The target is an AraC family transcriptional regulator from Bacteroidota. Its sequence: MMVSDTTVQQAAKYILENLDRRGLSVHEVARAVYISERQFYRHLKKTTGMTPYLFIQKIRLQEAKHLADEKAVDSIEELARSVGYTRADHFVHLFSRKFGRHPQDILDS

The site is mostly helical, with one stretch running from M2 to E17 and another from F55 to E70. It offers nonpolar side chains such as V3, A12, L16 and I59, a positive charge at K58, and an acidic group made up of E63, D69 and E70.

The binder is a nanobody, which starts as: QVQLVESGGALVQPGGSLRLSCAASGFISDFLVARWYRQAPGKEREWVAGMKLSGGKTSYEDSVKGRFTISRDDARNTVYLQMNSLKPEDTAVYYCNVWVVNEYWGQGTQVTVSS

This is the structural model for those sequences.
Amino acid sequence: MMVSDTTVQQAAKYILENLDRRGLSVHEVARAVYISERQFYRHLKKTTGMTPYLFIQKIRLQEAKHLADEKAVDSIEELARSVGYTRADHFVHLFSRKFGRHPQDILDS
Amino acid sequence: QVQLVESGGALVQPGGSLRLSCAASGFISDFLVARWYRQAPGKEREWVAGMKLSGGKTSYEDSVKGRFTISRDDARNTVYLQMNSLKPEDTAVYYCNVWVVNEYWGQGTQVTVSS
């Protein structure tokens, strides 16, 4: 196995540290952990069952849930931007599907 | 695979202290984020405290700020919640939540604060 579980953890760390960048791409993450995009796809699928695109989405939404729980932002628009989404409606759809709750309900709680 | 075991929950009088532990096992190098949540009877689970590995940042829910401290033992992958000046409203099951590659939750430890 050419790519280890520590490489996937390093990718997750890089993504978490760069979430607010709208332009964060699979290519950039793979480069940051010194592997090809193809190796990144293969290793992520093997270890997590996810594509790199879905892996980044998971990290963004999980951090959005945490920010909402903490009441760290004042609006859905700010929440979406904090984790790299420019379209609040798209963000709300993904968040609600993943967590079963509208993010506004968490912010208001 | 990461497994989480919370411990340290007990019955304590108001004004008392407890330290909760969340021990991670399995083949991991480090967690990236750790958090404590609690769930009181008849209420939804709510966030209590959080800690990010990067930058060492900690954060707290307003009602526990100044009373609770989240910390970690890097060498043992153990997260702690030091709870001081406990009040009856702190009564809850306390859950540990960690992020490594996947998200993991413990099964909870009961904290009861009563006279």
């Amino acid at each position: 196995m050419m790519v280890s579980d520590t490489t996937v953890q390093q990718a997750a760390k890089y993504i978490l540290e760069n979430l607010d960048r709208r332009g964060l791409s699979v290519h950039e993450v793979a480069r940051a952990v010194y592997i090809s995009e193809r190796q990144f796809y293969r290793h992520l699928k093997k270890t997590t069952g996810m594509t790199p695109y879905l892996f980044i989405q998971k990290i963004r939404l999980q951090e959005a849930k945490h920010l909402a729980d903490e009441k760290a932002v004042d609006s859905i628009e700010e929440l979406a931007r904090s984790v790299g989404y420019t379209r609040a409606d798209h963000f709300v759809h993904l968040f609600s599907r993943k967590f079963g709750r509208h993010p506004q309900d968490i912010l208001d709680s | 695979q990461v497994q989480l075991v919370e411990s340290g929950g007990a019955l304590v009088q108001p004004g008392g202290s407890l330290r909760l532990s969340c021990a991670a096992s399995g083949f991991i190098s480090d967690f990236l984020v750790a958090r404590w949540y609690r769930q009181a009877p008849g209420k939804e689970r709510e966030w209590v405290a959080g800690m990010k590995l990067s930058g060492g940042k900690t954060s707290y829910e307003d009602s526990v700020k100044g009373r609770f401290t989240i910390s970690r033992d890097d060498a043992r992958n153990t997260v702690y919640l030091q709870m001081n000046s406990l009040k009856p409203e702190d009564t809850a099951v306390y859950y540990c939540n960690v992020w490594v590659v996947n998200e993991y939750w413990g099964q909870g430890t009961q904290v009861t604060v009563s006279s």

In the starting model, binder L32, W99 and V101 make nonpolar contacts with these helices, while binder R35 and K52 pair with acidic target residues. All the structures here are computer models, and every effect on binding is predicted by scoring them, not measured. Each candidate is made from the parent sequence, meaning the best design so far, and compared with it.

## Candidate 1: K52→R and V100→K

The edits K52→R in CDR2 and V100→K in CDR3 make predicted affinity fall sharply. In the parent sequence, binder K52 forms a salt bridge with target E63, and binder V100 grazes target Q9 and A12. The candidate cannot be placed reliably on the target, so its new contacts are unknown. Arginine preserves a charge whereas lysine introduces one, but this pair alone cannot show which edit matters.

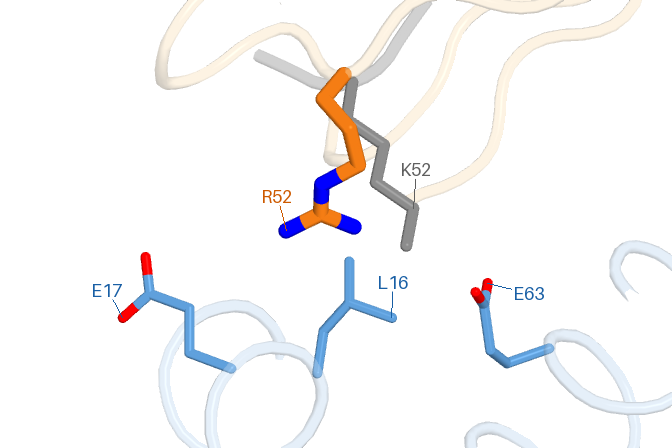
K52→R laid onto the parent's pose, with the old side chain in gray, the new one in orange, and target L16, E17 and E63 in blue. The close-ups each come from a single predicted structure, whose polar contacts are dashed; the description keeps to bonds found in a majority of the models.

## Candidate 2: S59→R and E103→Q

With S59→R in CDR2 and E103→Q in CDR3, the candidate ranks far lower than the parent sequence. Both original residues lie at the margin of the interface, S59 by target E70 and E103 by target Q62 and H66. An arginine near E70 might look attractive, but no dependable pose emerges, and the faint original contacts do not explain the loss.

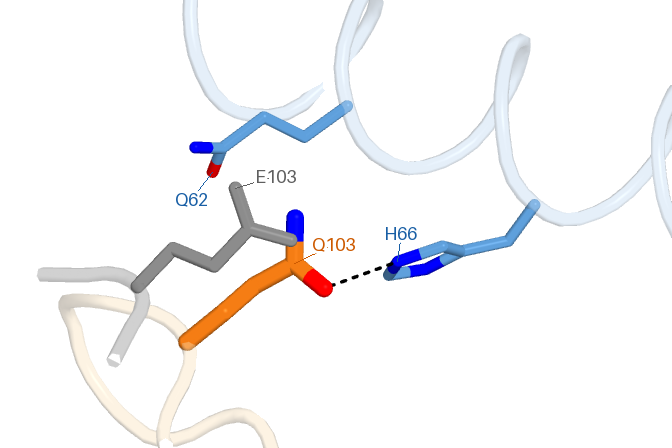
E103→Q with target Q62 and H66.

## Candidate 3: S59→G and W99→D

Pairing S59→G in CDR2 with W99→D in CDR3 scores below the parent sequence. Binder S59 only brushes target E70, but W99 rests against target K58, I59 and Q62. Aspartate removes that broad aromatic surface, and glycine may loosen the backbone. Either could contribute, and the candidate's placement is too uncertain to show whether D99 pairs with K58.

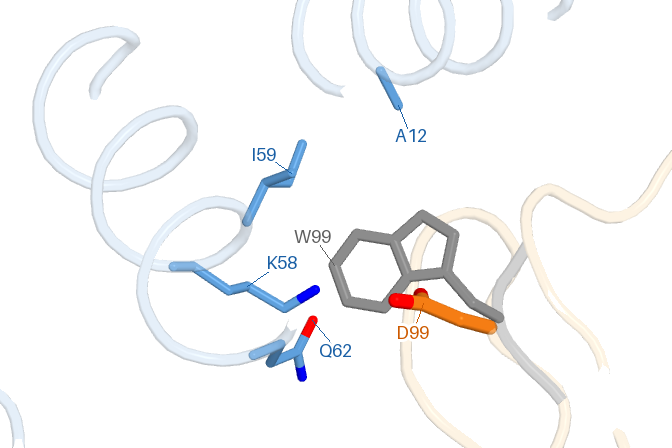
W99→D with target A12, K58, I59 and Q62.

## Candidate 4: K52→R and L53→Y

Two CDR2 edits, K52→R and L53→Y, leave predicted affinity about where it was. Binder R52 keeps the salt bridge to target E63, and position 53 makes no lasting target contact as either residue. Binder W99 gains packing against target H66, while binder D30 loses its backbone hydrogen bond to target Q9 and binder E44 its salt bridge to target R101. Neither edit is kept.

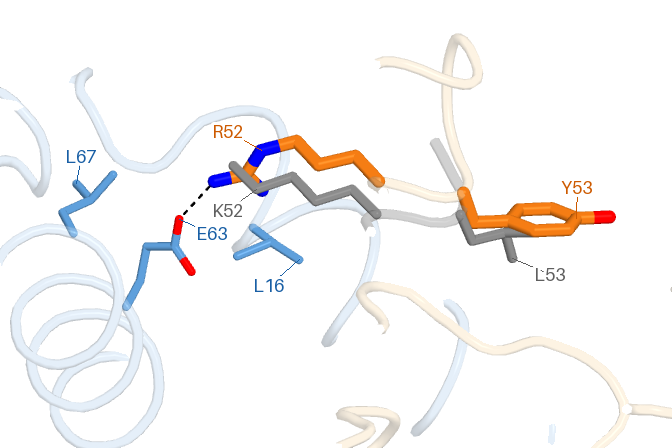
K52→R and L53→Y with target L16, E63 and L67.

## Candidate 5: V100→K

On its own, V100→K in CDR3 ranks far lower than the parent sequence. The valine lightly touches target Q9 and A12, and the lysine version finds no reliable pose. A long, charged side chain probably fits poorly so close to the helix. This edit would be enough to account for the fall in candidate 1.

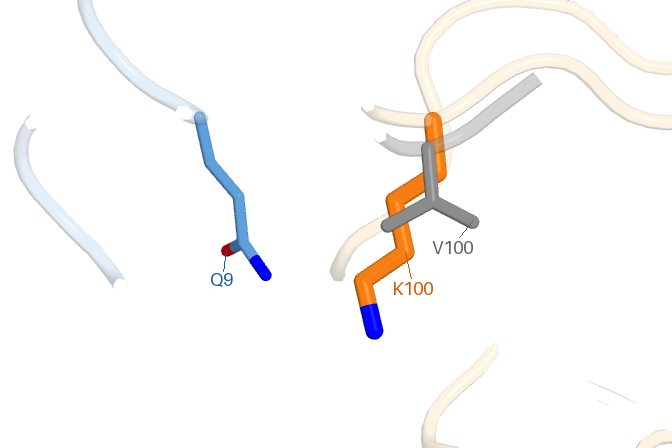
V100→K with target Q9.

## Candidate 6: V101→A

After V101→A in CDR3, predicted affinity falls. Binder V101 lies against target V8 and Q9, and alanine lacks the branches that supply much of its nonpolar surface. Lost packing is a plausible cause, though the model cannot settle where this candidate sits.

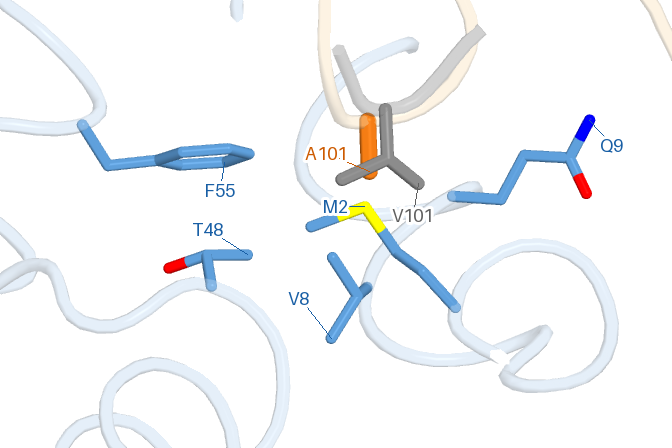
V101→A with target M2, V8, Q9, T48 and F55.

## Candidate 7: E103→Y

The CDR3 edit E103→Y scores far below the parent sequence. The glutamate makes only glancing contact with target Q62 and H66, yet tyrosine leaves the binder without a trustworthy pose. Together with candidate 2, this suggests that the acidic side chain matters more than its contacts reveal.

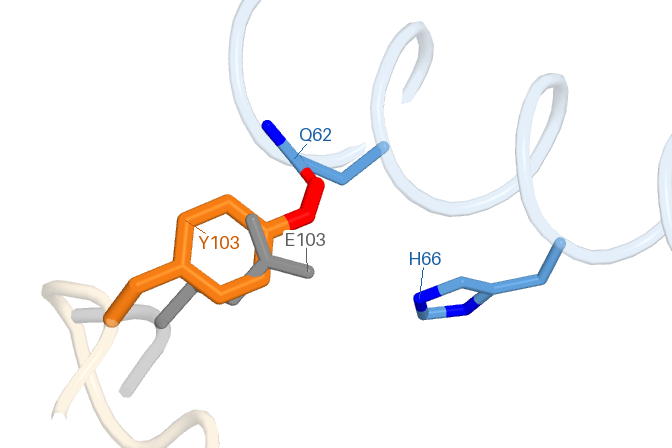
E103→Y with target Q62 and H66.

## Candidate 8: I28→L and K52→R

Combining I28→L in CDR1 with K52→R in CDR2 ranks about level with the parent sequence. Position 28 has no stable contact with the target before or after. Arginine again stands in for lysine opposite target E63, while the bridge from binder E44 to target R101 is lost. The starting design remains the parent sequence.

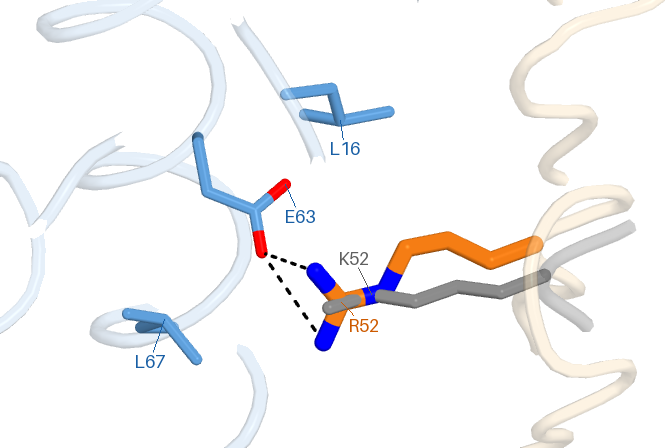
K52→R with target L16, E63 and L67.

## Candidate 9: K52→R and N102→D

With K52→R in CDR2 and N102→D in CDR3, predicted affinity rises. The hydrogen bond from binder N102 to target K58 becomes a salt bridge, since aspartate has nearly the same shape but adds a complementary charge. Binder R52 holds the bridge to target E63, and framework Y37 gains a hydrogen bond and packing with target H66.

Because K52→R appears in two candidates that rank level with their parent, N102→D is the likelier source of the gain, although it is not tested alone. Both edits are carried forward.

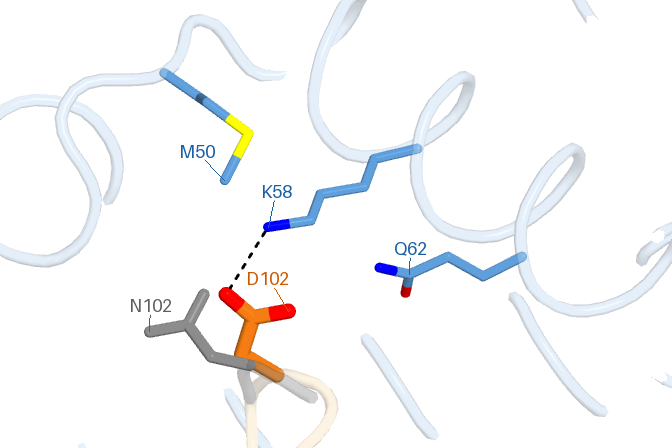
N102→D with target M50, K58 and Q62.

## Candidate 10: V33→S and G56→N

Adding V33→S in CDR1 and G56→N in CDR2 gives a candidate that ranks higher than the new parent sequence. Serine gives up the valine's slight contact with target L16, and position 56 has no regular target partner in either form. The pose shifts: binder E103 gains a hydrogen bond to target Q62, binder R35 loses its bridges to target E63 and E70, and binder Y37 loses its hydrogen bond to target H66. These changes do not readily explain the gain or single out one edit. Both join the parent sequence.

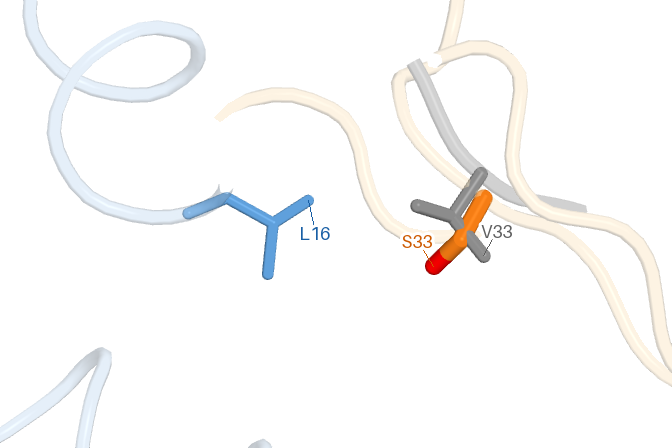
V33→S with target L16.

## Candidate 11: G55→N

The single CDR2 edit G55→N scores above the parent sequence and is kept. Neither residue makes sustained contact with the target, but the pose moves again. Binder R35 regains its bridge to target E70, binder R52 settles against target L16, and binder D30 against target Q9. In exchange, Q9 loses hydrogen bonds from binder S29 and the D30 backbone, and binder V101 leaves target V8. The benefit is presumably indirect, perhaps because replacing a flexible glycine changes the loop's preferred shape.

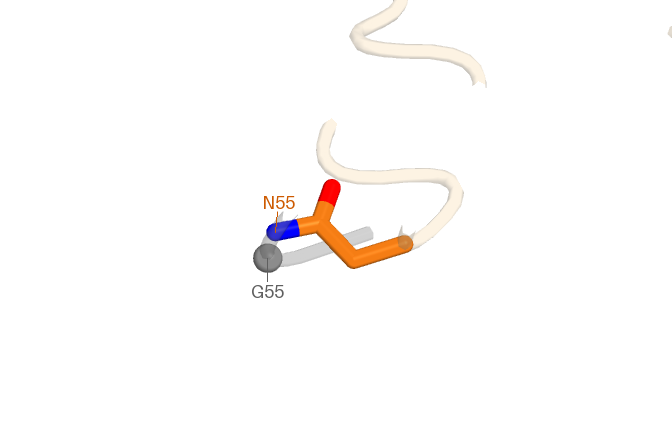
G55→N, with no target residue near enough to be drawn.

## Candidate 12: R35→K and W99→F

The edits R35→K in CDR1 and W99→F in CDR3 bring a steep fall in predicted affinity. Binder K35 still lies against target H66 but lacks arginine's hydrogen bond to it, and it bridges to target D69 instead of E70. Binder W99 spans target L16, I59, Q62, E63 and H66, whereas the smaller phenylalanine keeps only I59 and Q62.

The pose shifts, and new hydrogen bonds from binder Y37 to target K65 and binder R52 to target H66 evidently do not compensate. Both edits preserve the chemical class yet lose contacts, so neither can be blamed alone.

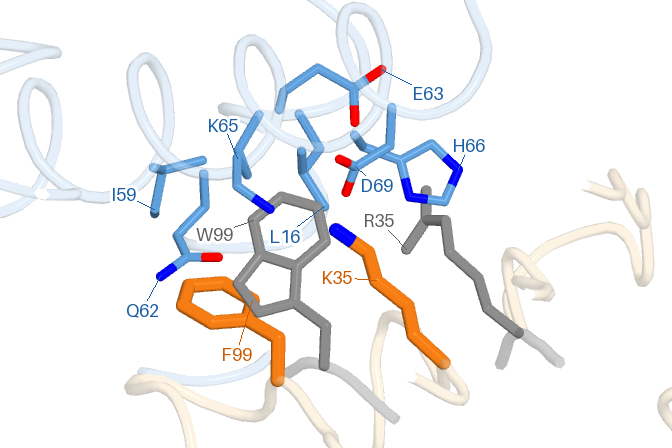
W99→F and R35→K with target L16, I59, Q62, E63, K65, H66 and D69.

## Candidate 13: R52→D

Reversing a CDR2 charge with R52→D ranks far lower than the parent sequence. Arginine lies along target L16 and pairs with target E63, while aspartate maintains neither contact. It is probably too short for the first and repelled by the second. Lysine and arginine both form the bridge, which points to a preference for a long, positive side chain.

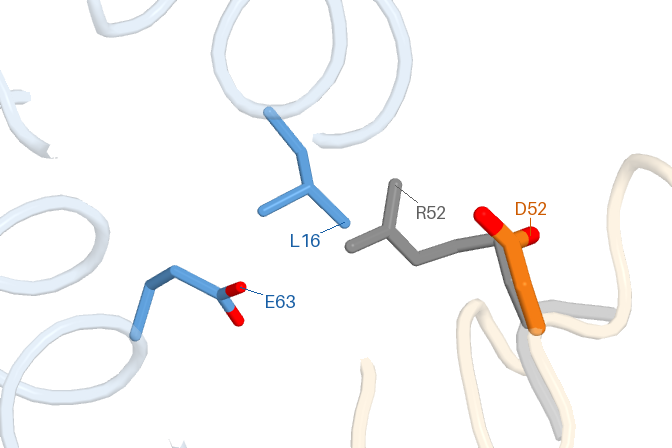
R52→D with target L16 and E63.

## Candidate 14: F31→Y and D102→I

Together, F31→Y in CDR1 and D102→I in CDR3 score far below the parent sequence. Binder F31 rests on target V3, a contact the more polar tyrosine does not hold. Isoleucine still touches target K58 but cannot form a salt bridge. Other packing also changes, with binder V2 leaving target V3 and binder V101 moving from target K58 to V8. A cost for losing the bridge would agree with candidate 9, but the two effects are not separated.

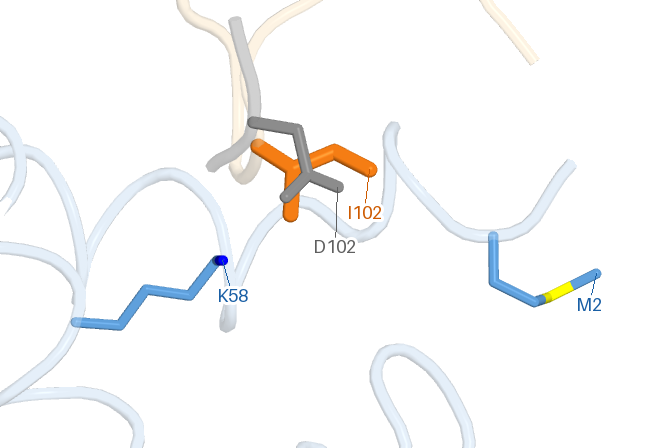
D102→I with target M2 and K58.

## Candidate 15: F31→I

With F31→I alone in CDR1, predicted affinity falls a long way. Isoleucine loses the packing against target V3 and merely skims target Q9. Binder S54 and V101 gain contacts with target E17 and V3 respectively, but binder R52 comes off target L16 and binder W99 off target E63. Neither isoleucine nor tyrosine keeps the V3 contact, suggesting that both the ring shape and the nonpolar tip of phenylalanine matter.

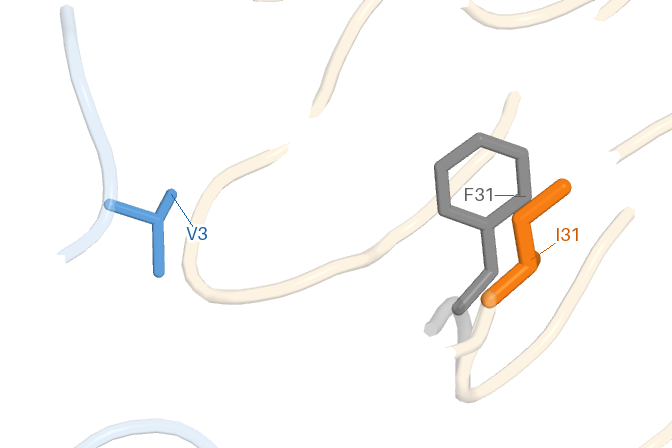
F31→I with target V3.

## Candidate 16: W99→Y and Y104→H

The CDR3 pair W99→Y and Y104→H ranks much lower than the parent sequence. Binder Y99 retains target Q62 and H66 but loses L16, I59 and E63. Position 104 has no persistent target contact either way, and binder D30 gains packing against target V3. As in candidate 12, a smaller ring covers less of the site. That is a likely cause, though an indirect effect of H104 remains possible.

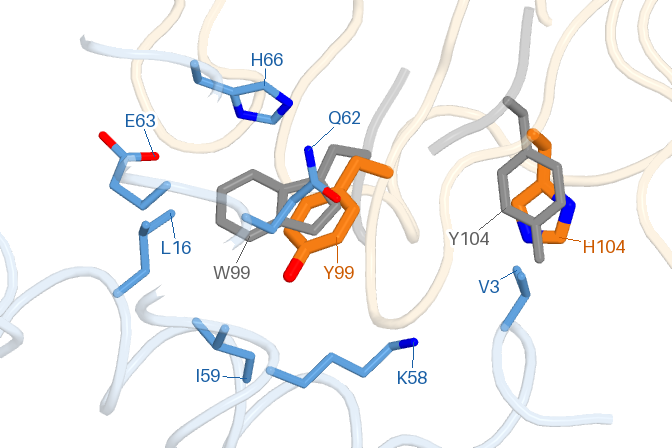
W99→Y and Y104→H with target V3, L16, K58, I59, Q62, E63 and H66.

## The resulting design

The best design is candidate 11, which carries V33→S, K52→R, G55→N, G56→N and N102→D. It ranks far higher than the starting design, and its interface is predicted with confidence.

Its sequence: QVQLVESGGALVQPGGSLRLSCAASGFISDFLSARWYRQAPGKEREWVAGMRLSNNKTSYEDSVKGRFTISRDDARNTVYLQMNSLKPEDTAVYYCNVWVVDEYWGQGTQVTVSS

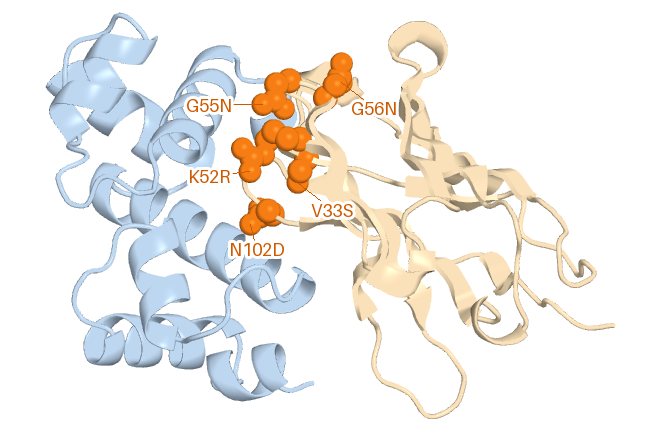
The whole final complex, with the target in pale blue, the binder in pale orange, and side chains that differ from the start as orange spheres.

## What the predictions favor

The predictions favor a broad aromatic side chain at binder position 99, where tryptophan reaches from target L16 across to I59, Q62, E63 and H66. Nonpolar residues extend this packing: binder F31 and V100 on target V3, binder L32 on target A12, K13 and L16, and binder V101 on target M2, F55 and K58.

Around that core they favor matched charges. Binder R52 and R35 meet target E63 and E70, while binder D102 and E44 meet target K58 and R101. Glutamate at binder 103 suits target Q62 and H66, and framework Y37 and W47 cover the target around D69 and E70. The polar binder residues S33, N55 and N56 accompany gains without steady contacts of their own, and only N55 is tested alone.

The single edits argue against lysine at binder 100, aspartate at 52, alanine at 101, tyrosine at 103 and isoleucine at 31. With less certainty, the paired edits argue against shrinking W99, replacing R35 or removing the charge of D102.